Student: How does a nanobody grip a surface where greasy side chains lie among charged ones, spread over helices, strands and loops? The target is a Roadblock/LAMTOR2 domain-containing protein from a Chloroflexota bacterium.

Target sequence: MAQTIAAQLDKTLNDFERNVPHVQATAVVSTDGLVIASRLPSDVEEDRIGAMGAAILSISTRSGRELERGEMVRVLIEGTEGYILIRSVGEYAILVALVEKEVRLGLLFYEAKKCIQLLREIL

Starting nanobody: QVQLQESGGGLVQAGGSLRLSCKASGIILSKVITTWYRQAPGKERELVALIRIRGITETVDSVKGRFTISRDNVQNTVYLEMNNLKPEDTAVYYCNALVVRTVRHYWGQGTQVTVSS

This is the structural model for those sequences.
Amino acid sequence: MAQTIAAQLDKTLNDFERNVPHVQATAVVSTDGLVIASRLPSDVEEDRIGAMGAAILSISTRSGRELERGEMVRVLIEGTEGYILIRSVGEYAILVALVEKEVRLGLLFYEAKKCIQLLREIL
Amino acid sequence: QVQLQESGGGLVQAGGSLRLSCKASGIILSKVITTWYRQAPGKERELVALIRIRGITETVDSVKGRFTISRDNVQNTVYLEMNNLKPEDTAVYYCNALVVRTVRHYWGQGTQVTVSS
């Protein structure tokens, strides 16, 4: 059954959240920093997560290339209260996930790869 | 300046066919997601079919097998071929283009399709 692009993205993010315990927030963001779809708690501002995700990926990609680390695979920001995962979805979009410290990183990375493949097919 | 212009609507008897066109200027339809919607009097606008940037198409169950969405990249036009039309297909049909990078939706003004019994 055909659904809007927004509905298809929301289902994909929902499935990702269900498959990975300790995911607190997810967003699909354009490379311009605008949110395409999100599942955010009320205390997370949509525009901020979009702008921050795009900026971080852009700077990280350039840094990796300039310092000869090759092509960017992911950015993982580790803080005392958890992680931020940022990863490209094709040429035009970015997956941003906020997760708790208790997350199993191997599961997170595995499921994020699957999520990104699905998101690329939708977009 | 982005413009979408729908055409090809009209009055047709049940069982007939029409082909709607959505011609674009100011954007390249092969680089956006294009969706046909329709809105019948007194009803909410509903999705009918979409074509993705990569050309994969989807249609809703109620028109599956009767409606086909396609894209002509040379003419920068997306089509909705409607066959075996029924009175319940009567609606204003709208073309929508979604630019993923900017999250912008562009709409045409719509074209009326009326199917008489």
């Amino acid at each position: 059954m055909a659904q809007t692009i927004a509905a298809q993205l929301d289902k994909t993010l929902n499935d990702f959240e269900r498959n990975v315990p300790h995911v607190q927030a997810t967003a699909v963001v354009s490379t311009d920093g605008l949110v395409i779809a999100s599942r955010l708690p009320s205390d997370v501002e949509e525009d901020r997560i979009g702008a921050m995700g795009a900026a971080i990926l852009s700077i990280s990609t350039r840094s990796g290339r300039e310092l000869e680390r090759g092509e960017m695979v992911r950015v993982l920001i580790e803080g005392t209260e958890g992680y931020i995962l940022i990863r490209s979805v094709g040429e035009y979009a970015i997956l941003v996930a906020l997760v708790e410290k208790e997350v199993r990183l191997g599961l997170l990375f595995y499921e994020a790869k699957k999520c990104i493949q699905l998101l690329r097919e939708i977009l | 300046q982005v413009q979408l212009q729908e055409s090809g609507g009209g009055l047709v008897q049940a069982g007939g066919s029409l082909r709607l066109s959505c011609k674009a200027s100011g954007i390249i339809l092969s680089k956006v997601i294009t969706t046909w919607y329709r809105q019948a009097p007194g009803k909410e606008r509903e999705l009918v079919a979409l074509i993705r940037i990569r050309g994969i198409t989807e249609t809703v169950d109620s028109v599956k097998g009767r409606f086909t969405i396609s894209r002509d990249n040379v003419q920068n036009t997306v089509y909705l071929e409607m066959n075996n039309l029924k009175p319940e297909d009567t609606a204003v049909y709208y073309c929508n283009a979604l630019v993923v990078r900017t999250v912008r939706h562009y709409w045409g003004q719509g074209t009326q399709v009326t199917v008489s019994s």

Tutor: It has to cover the nonpolar patches while leaving polar groups with partners or access to water. Every structure and outcome here comes from a predictive model, and real binding may differ. Residues are numbered sequentially along each chain, without an antibody scheme. Each mutant carries a replacement in the nanobody and is compared with the incumbent, the best design so far.

Student: What comes of glycine in place of Arg54, in CDR2?

Tutor: It scores about level with the incumbent, which stays. Arg54 sits near the like charge of the target's Arg120. Glycine removes that pairing but makes no lasting contact, while the binder's Arg52 gains contact with the target's Glu121.

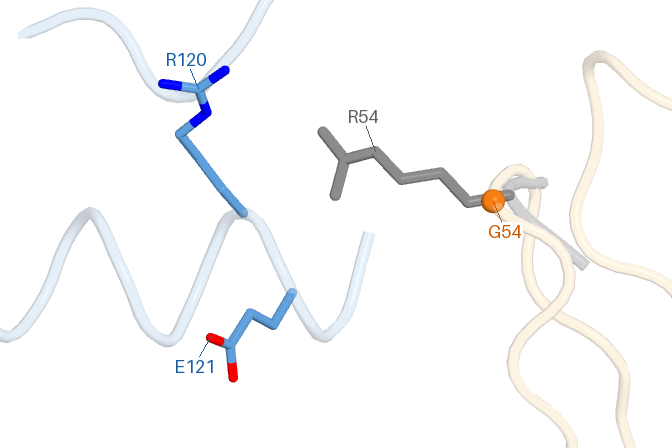
Glycine in place of Arg54 near Arg120 and Glu121, with the old side chain gray, the new orange and target residues blue. Throughout, dashed lines are the polar contacts of just the one model drawn; some don't hold up in repeat predictions, and the text doesn't count them.

Student: And glycine in place of Leu50, also in CDR2?

Tutor: That scores below the incumbent. Leu50 only grazes the target's Gln3, Ile5 and Gln8, yet the mutant has no reliable placement. Such light contacts hardly explain the loss.

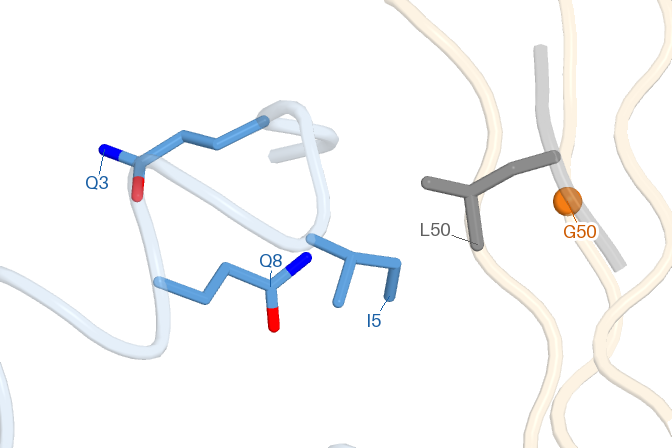
Glycine in place of Leu50, with the target's Gln3, Ile5 and Gln8.

Student: What about histidine in place of Arg52, in the same loop?

Tutor: It scores far below. Arg52 hydrogen-bonds to the target's Gln8 and the backbone of Glu121 and Ile122, and rests against Ile122. With histidine the binding pose is uncertain; perhaps the short, rigid ring cannot reach those partners.

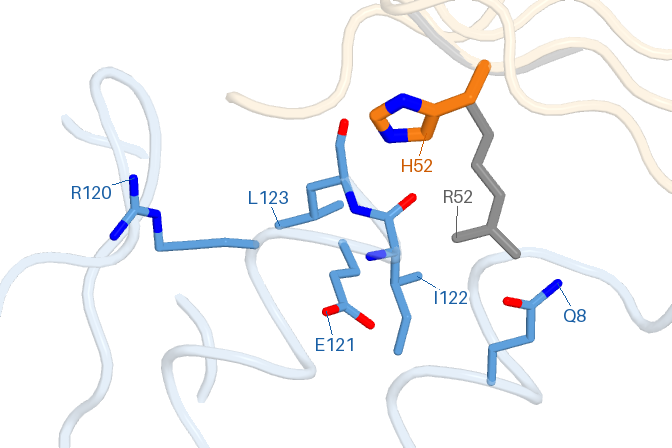
Histidine in place of Arg52, overlaid on the earlier pose, with the target's Gln8 and Arg120 through Leu123.

Student: How does glutamate in place of Arg54 fare?

Tutor: Below the incumbent, and without a dependable pose. An opposite charge near the target's Arg120 looks attractive, but the target's Glu121 and backbone carbonyls are nearby too. Since glycine is tolerated, the likely trouble is the added acid rather than the missing arginine.

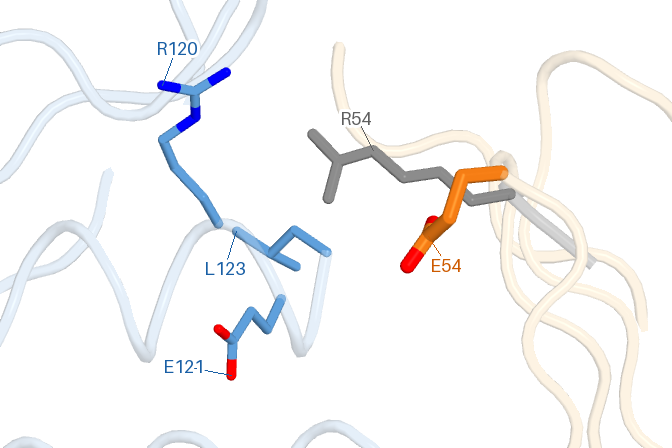
Glutamate in place of Arg54, with the target's Arg120, Glu121 and Leu123.

Student: Suppose we have asparagine in place of Arg52.

Tutor: This mutant scores above the incumbent and takes over. Asn52 gives up arginine's contacts, instead hydrogen-bonding to the backbone of the target's Arg120 and touching Leu123. The binder's Leu47, Leu50 and Ile53 gain contact with the target's Gln3, Ile122 and Tyr92, respectively, while the binder's Glu58 loses the target's Gln8 and its Asp61 loses Met1. A compact amide may let the loop settle differently against the helix end.

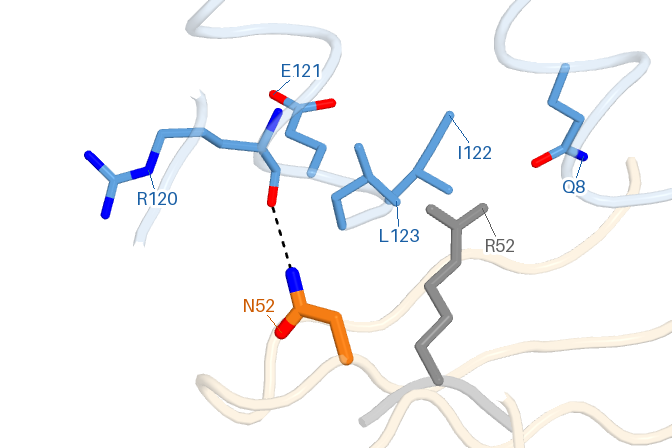
Asparagine in place of Arg52, with the target's Gln8 and Arg120 through Leu123.

Student: With Asn52 kept, what does methionine in place of Leu50 do?

Tutor: It scores far below. Leu50 now leans on the target's Ile122, and methionine leaves the complex poorly defined. Given the glycine result, leucine's branched shape may matter, beyond its being nonpolar.

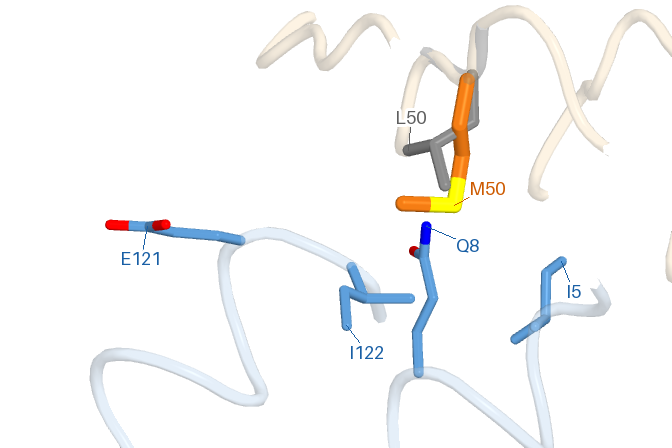
Methionine in place of Leu50, overlaid on the earlier pose, with the target's Ile5, Gln8, Glu121 and Ile122.

Student: In CDR3, what about phenylalanine in place of Leu98?

Tutor: It scores above, becoming the incumbent. Leucine touches the target's Ile5; the ring also reaches Ile36, plausibly covering more nonpolar surface. The binder's Asn52 adds a hydrogen bond to the target's Glu121 backbone, although its Leu50 and Ile53 lose their contacts.

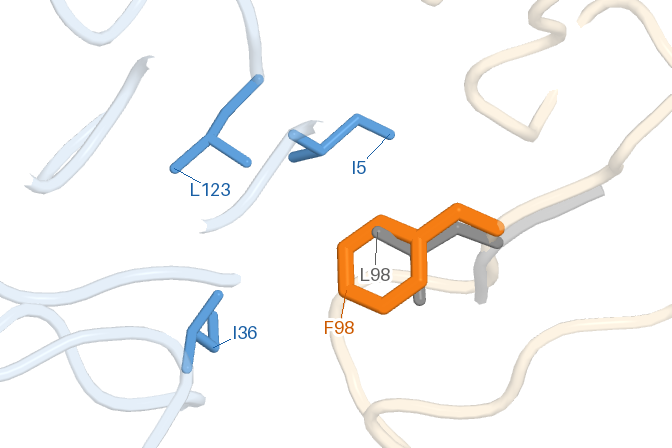
Phenylalanine in place of Leu98, with the target's Ile5, Ile36 and Leu123.

Student: And isoleucine in place of Val103, further along CDR3?

Tutor: The mutant scores far below and cannot be placed with confidence. Val103 nestles against the target's Leu34 and Ile36. Isoleucine is only slightly larger, so the fit there may already be snug.

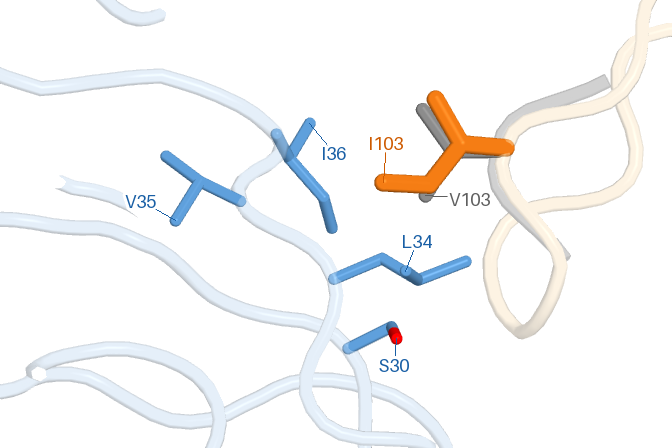
Isoleucine in place of Val103, with the target's Ser30, Leu34, Val35 and Ile36.

Student: What happens with tryptophan in place of Val100, in that loop?

Tutor: It scores far below the incumbent. Val100 lies against the target's Tyr92 and Leu123. Tryptophan yields no trustworthy pose, probably because its double ring needs more room than this spot offers.

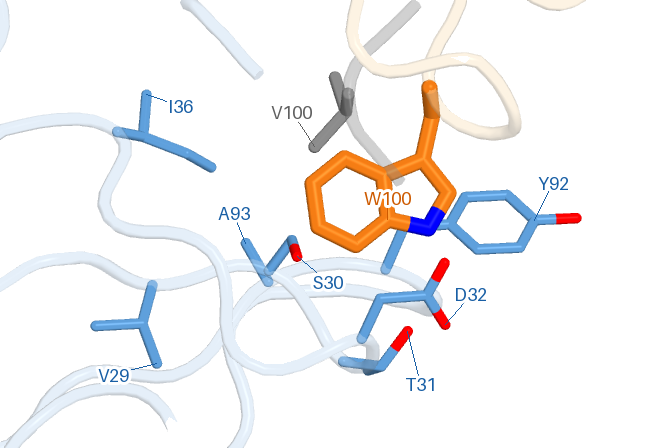
Tryptophan in place of Val100, overlaid on the earlier pose, with target residues including Thr31, Ile36 and Tyr92.

Student: Back in CDR2, how about glutamine in place of Glu58?

Tutor: That scores above and is carried forward. Glu58 has no stable partner by now, whereas glutamine hydrogen-bonds to the target's Gln8 and Glu121 backbone. An amide can donate to a carbonyl, which a charged carboxylate cannot, and that may explain the gain. The binder's Leu50, Asn52 and Ile53 pick up the target's Ile5, Leu123 and Tyr92, respectively, while its Val100 leaves Leu123.

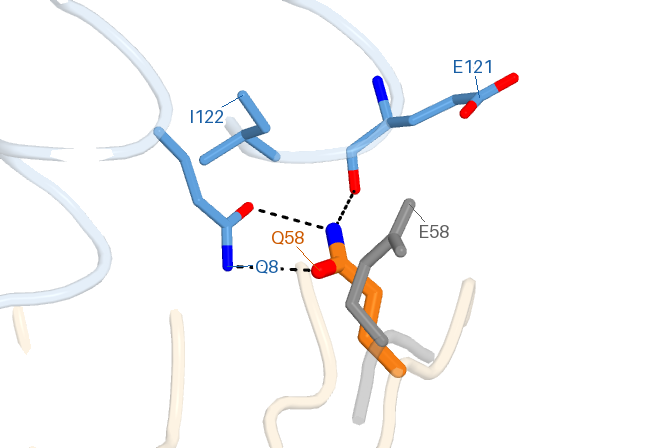
Glutamine in place of Glu58, with the target's Gln8, Glu121 and Ile122.

Student: What does glycine in place of Phe98 give?

Tutor: A mutant that scores far below. The ring's contacts with the target's Ile5 and Ile36 give way to an uncertain pose. Glycine presumably leaves a gap, and may loosen CDR3.

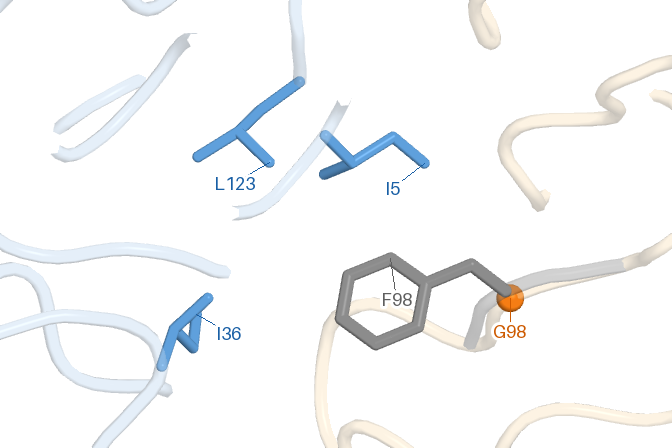
Glycine in place of Phe98, overlaid on the earlier pose, with the target's Ile5, Ile36 and Leu123.

Student: In CDR1, what about leucine in place of Ile33?

Tutor: It scores above and becomes the incumbent. Isoleucine meets the target's Ile5 and Leu123; leucine meets Ile5 and Ile122. New hydrogen bonds run from the binder's framework Tyr37 to the target's Ile5 backbone, and from the binder's Arg54 to the backbone of the target's Arg120 and Leu123. The binder's Leu50 and Phe98 lose touch with Ile5. Moving the side chain's branch point seems to reseat the interface.

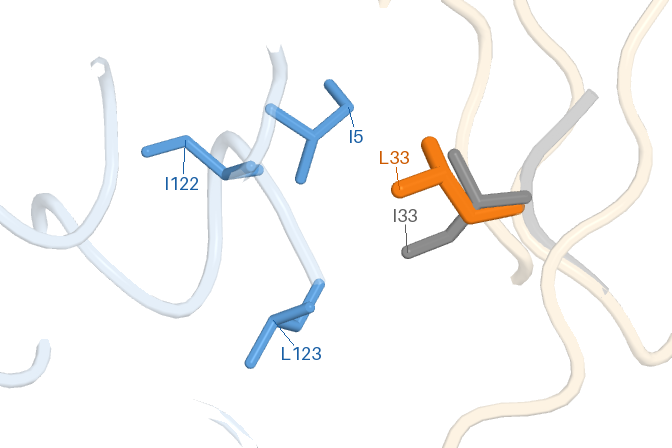
Leucine in place of Ile33, with the target's Ile5, Ile122 and Leu123.

Student: And methionine in place of Arg101, in CDR3?

Tutor: It scores far below. Both residues use their backbone to hydrogen-bond with the target's Ser30, and both lie against Asp32 and Tyr92, so local contacts don't explain it. Elsewhere, the binder's Arg54 and Phe98 lose hold of the target's Leu123. Positive charge near Asp32 may matter, although the starting design's salt bridge there is absent from the incumbent.

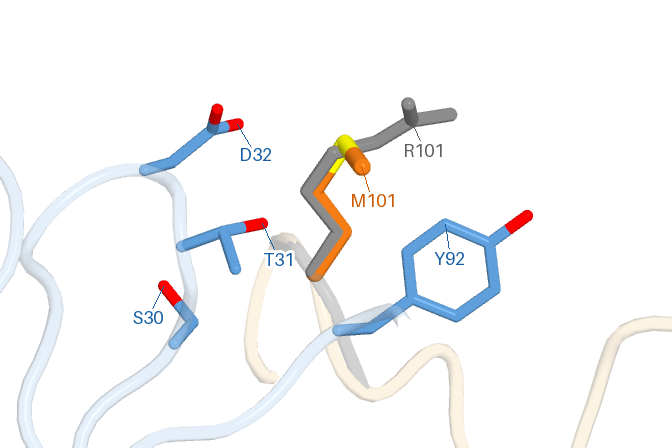
Methionine in place of Arg101, with the target's Ser30, Thr31, Asp32 and Tyr92.

Student: How does threonine in place of Asn52 compare?

Tutor: Far below the incumbent. Threonine still touches the target's Leu123 but lacks asparagine's hydrogen bonds to the Arg120 and Glu121 backbone. The binder's Arg54 also loses its hydrogen bonds, and its Val100 slips off Leu123. Being small and polar appears insufficient; the amide's geometry probably counts.

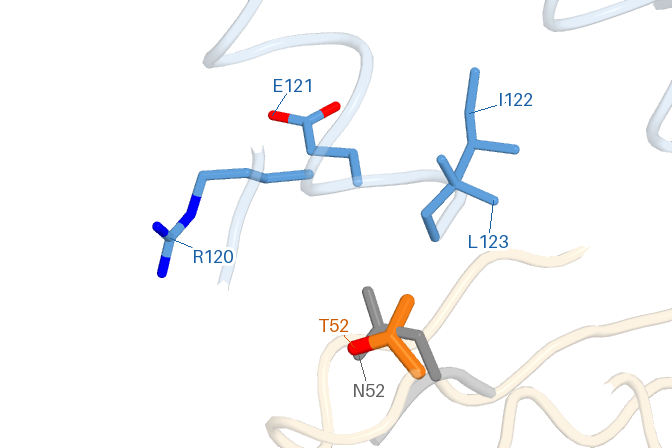
Threonine in place of Asn52, with the target's Arg120 through Leu123.

Student: What about histidine in place of Gln58?

Tutor: This one scores below. Glutamine's hydrogen bond to the target's Glu121 backbone disappears, and histidine merely brushes Gln8. The binder's Phe98 also loses the target's Leu123. The ring may be unable to position a donor as the flexible amide does.

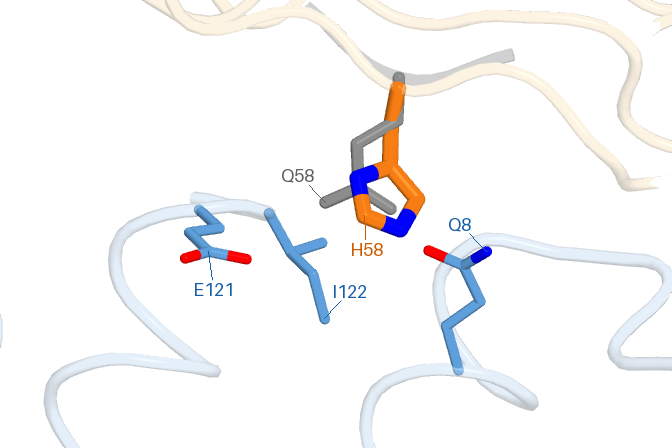
Histidine in place of Gln58, with the target's Gln8, Glu121 and Ile122.

Student: And leucine in place of Phe98?

Tutor: It scores roughly level, so the incumbent stands. Phe98 touches the target's Ile36 and Leu123; leucine holds no consistent contact, and the binder's Val100 loses Leu123. The contacts don't account for the tie, but the ring's earlier advantage seems to depend on its surroundings.

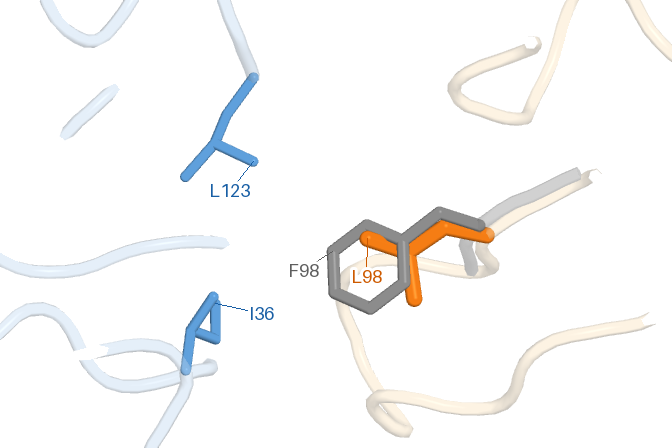
Leucine in place of Phe98, with the target's Ile36 and Leu123.

Student: Which design comes out best overall?

Tutor: The one carrying Leu33, Asn52, Gln58 and Phe98. It scores far above the start, with a confidently predicted interface.

Final nanobody: QVQLQESGGGLVQAGGSLRLSCKASGIILSKVLTTWYRQAPGKERELVALINIRGITQTVDSVKGRFTISRDNVQNTVYLEMNNLKPEDTAVYYCNAFVVRTVRHYWGQGTQVTVSS

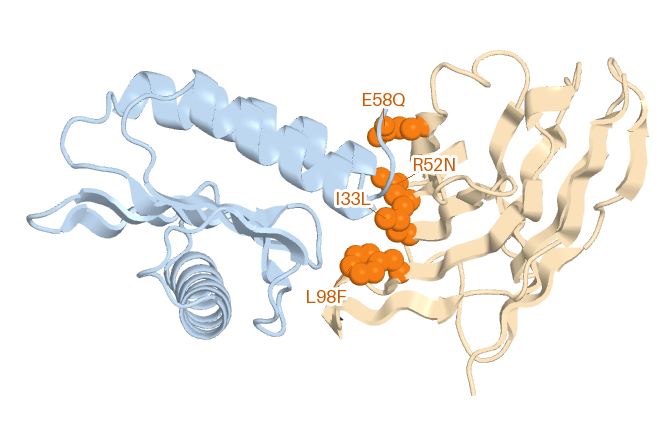
The whole final complex, with the target pale blue, the binder pale orange and side chains that differ from the start as orange spheres.

Student: So what does this target want from a binder?

Tutor: The predictions favor hydrogen bonds to the target's backbone around Arg120 and Glu121, with amides at binder positions 52 and 58, supported by Arg54. They also favor closely fitted nonpolar side chains: Leu33 against the target's Ile5 and Ile122, Val100 against its Tyr92 and Leu123, and Val103 against its Leu34 and Ile36. Binder position 98 does well with phenylalanine or, in the final setting, leucine. Leucine is best kept at 50, and arginine at 101 beside the target's Asp32, while the framework's Tyr37 and Leu47 hold the target's N-terminal stretch.

In the binder, the predictions argue against glycine at 50 or 98, methionine at 50 or 101, acids at 54 or 58, histidine at 52 or 58, threonine at 52, and enlarging the valines at 100 and 103.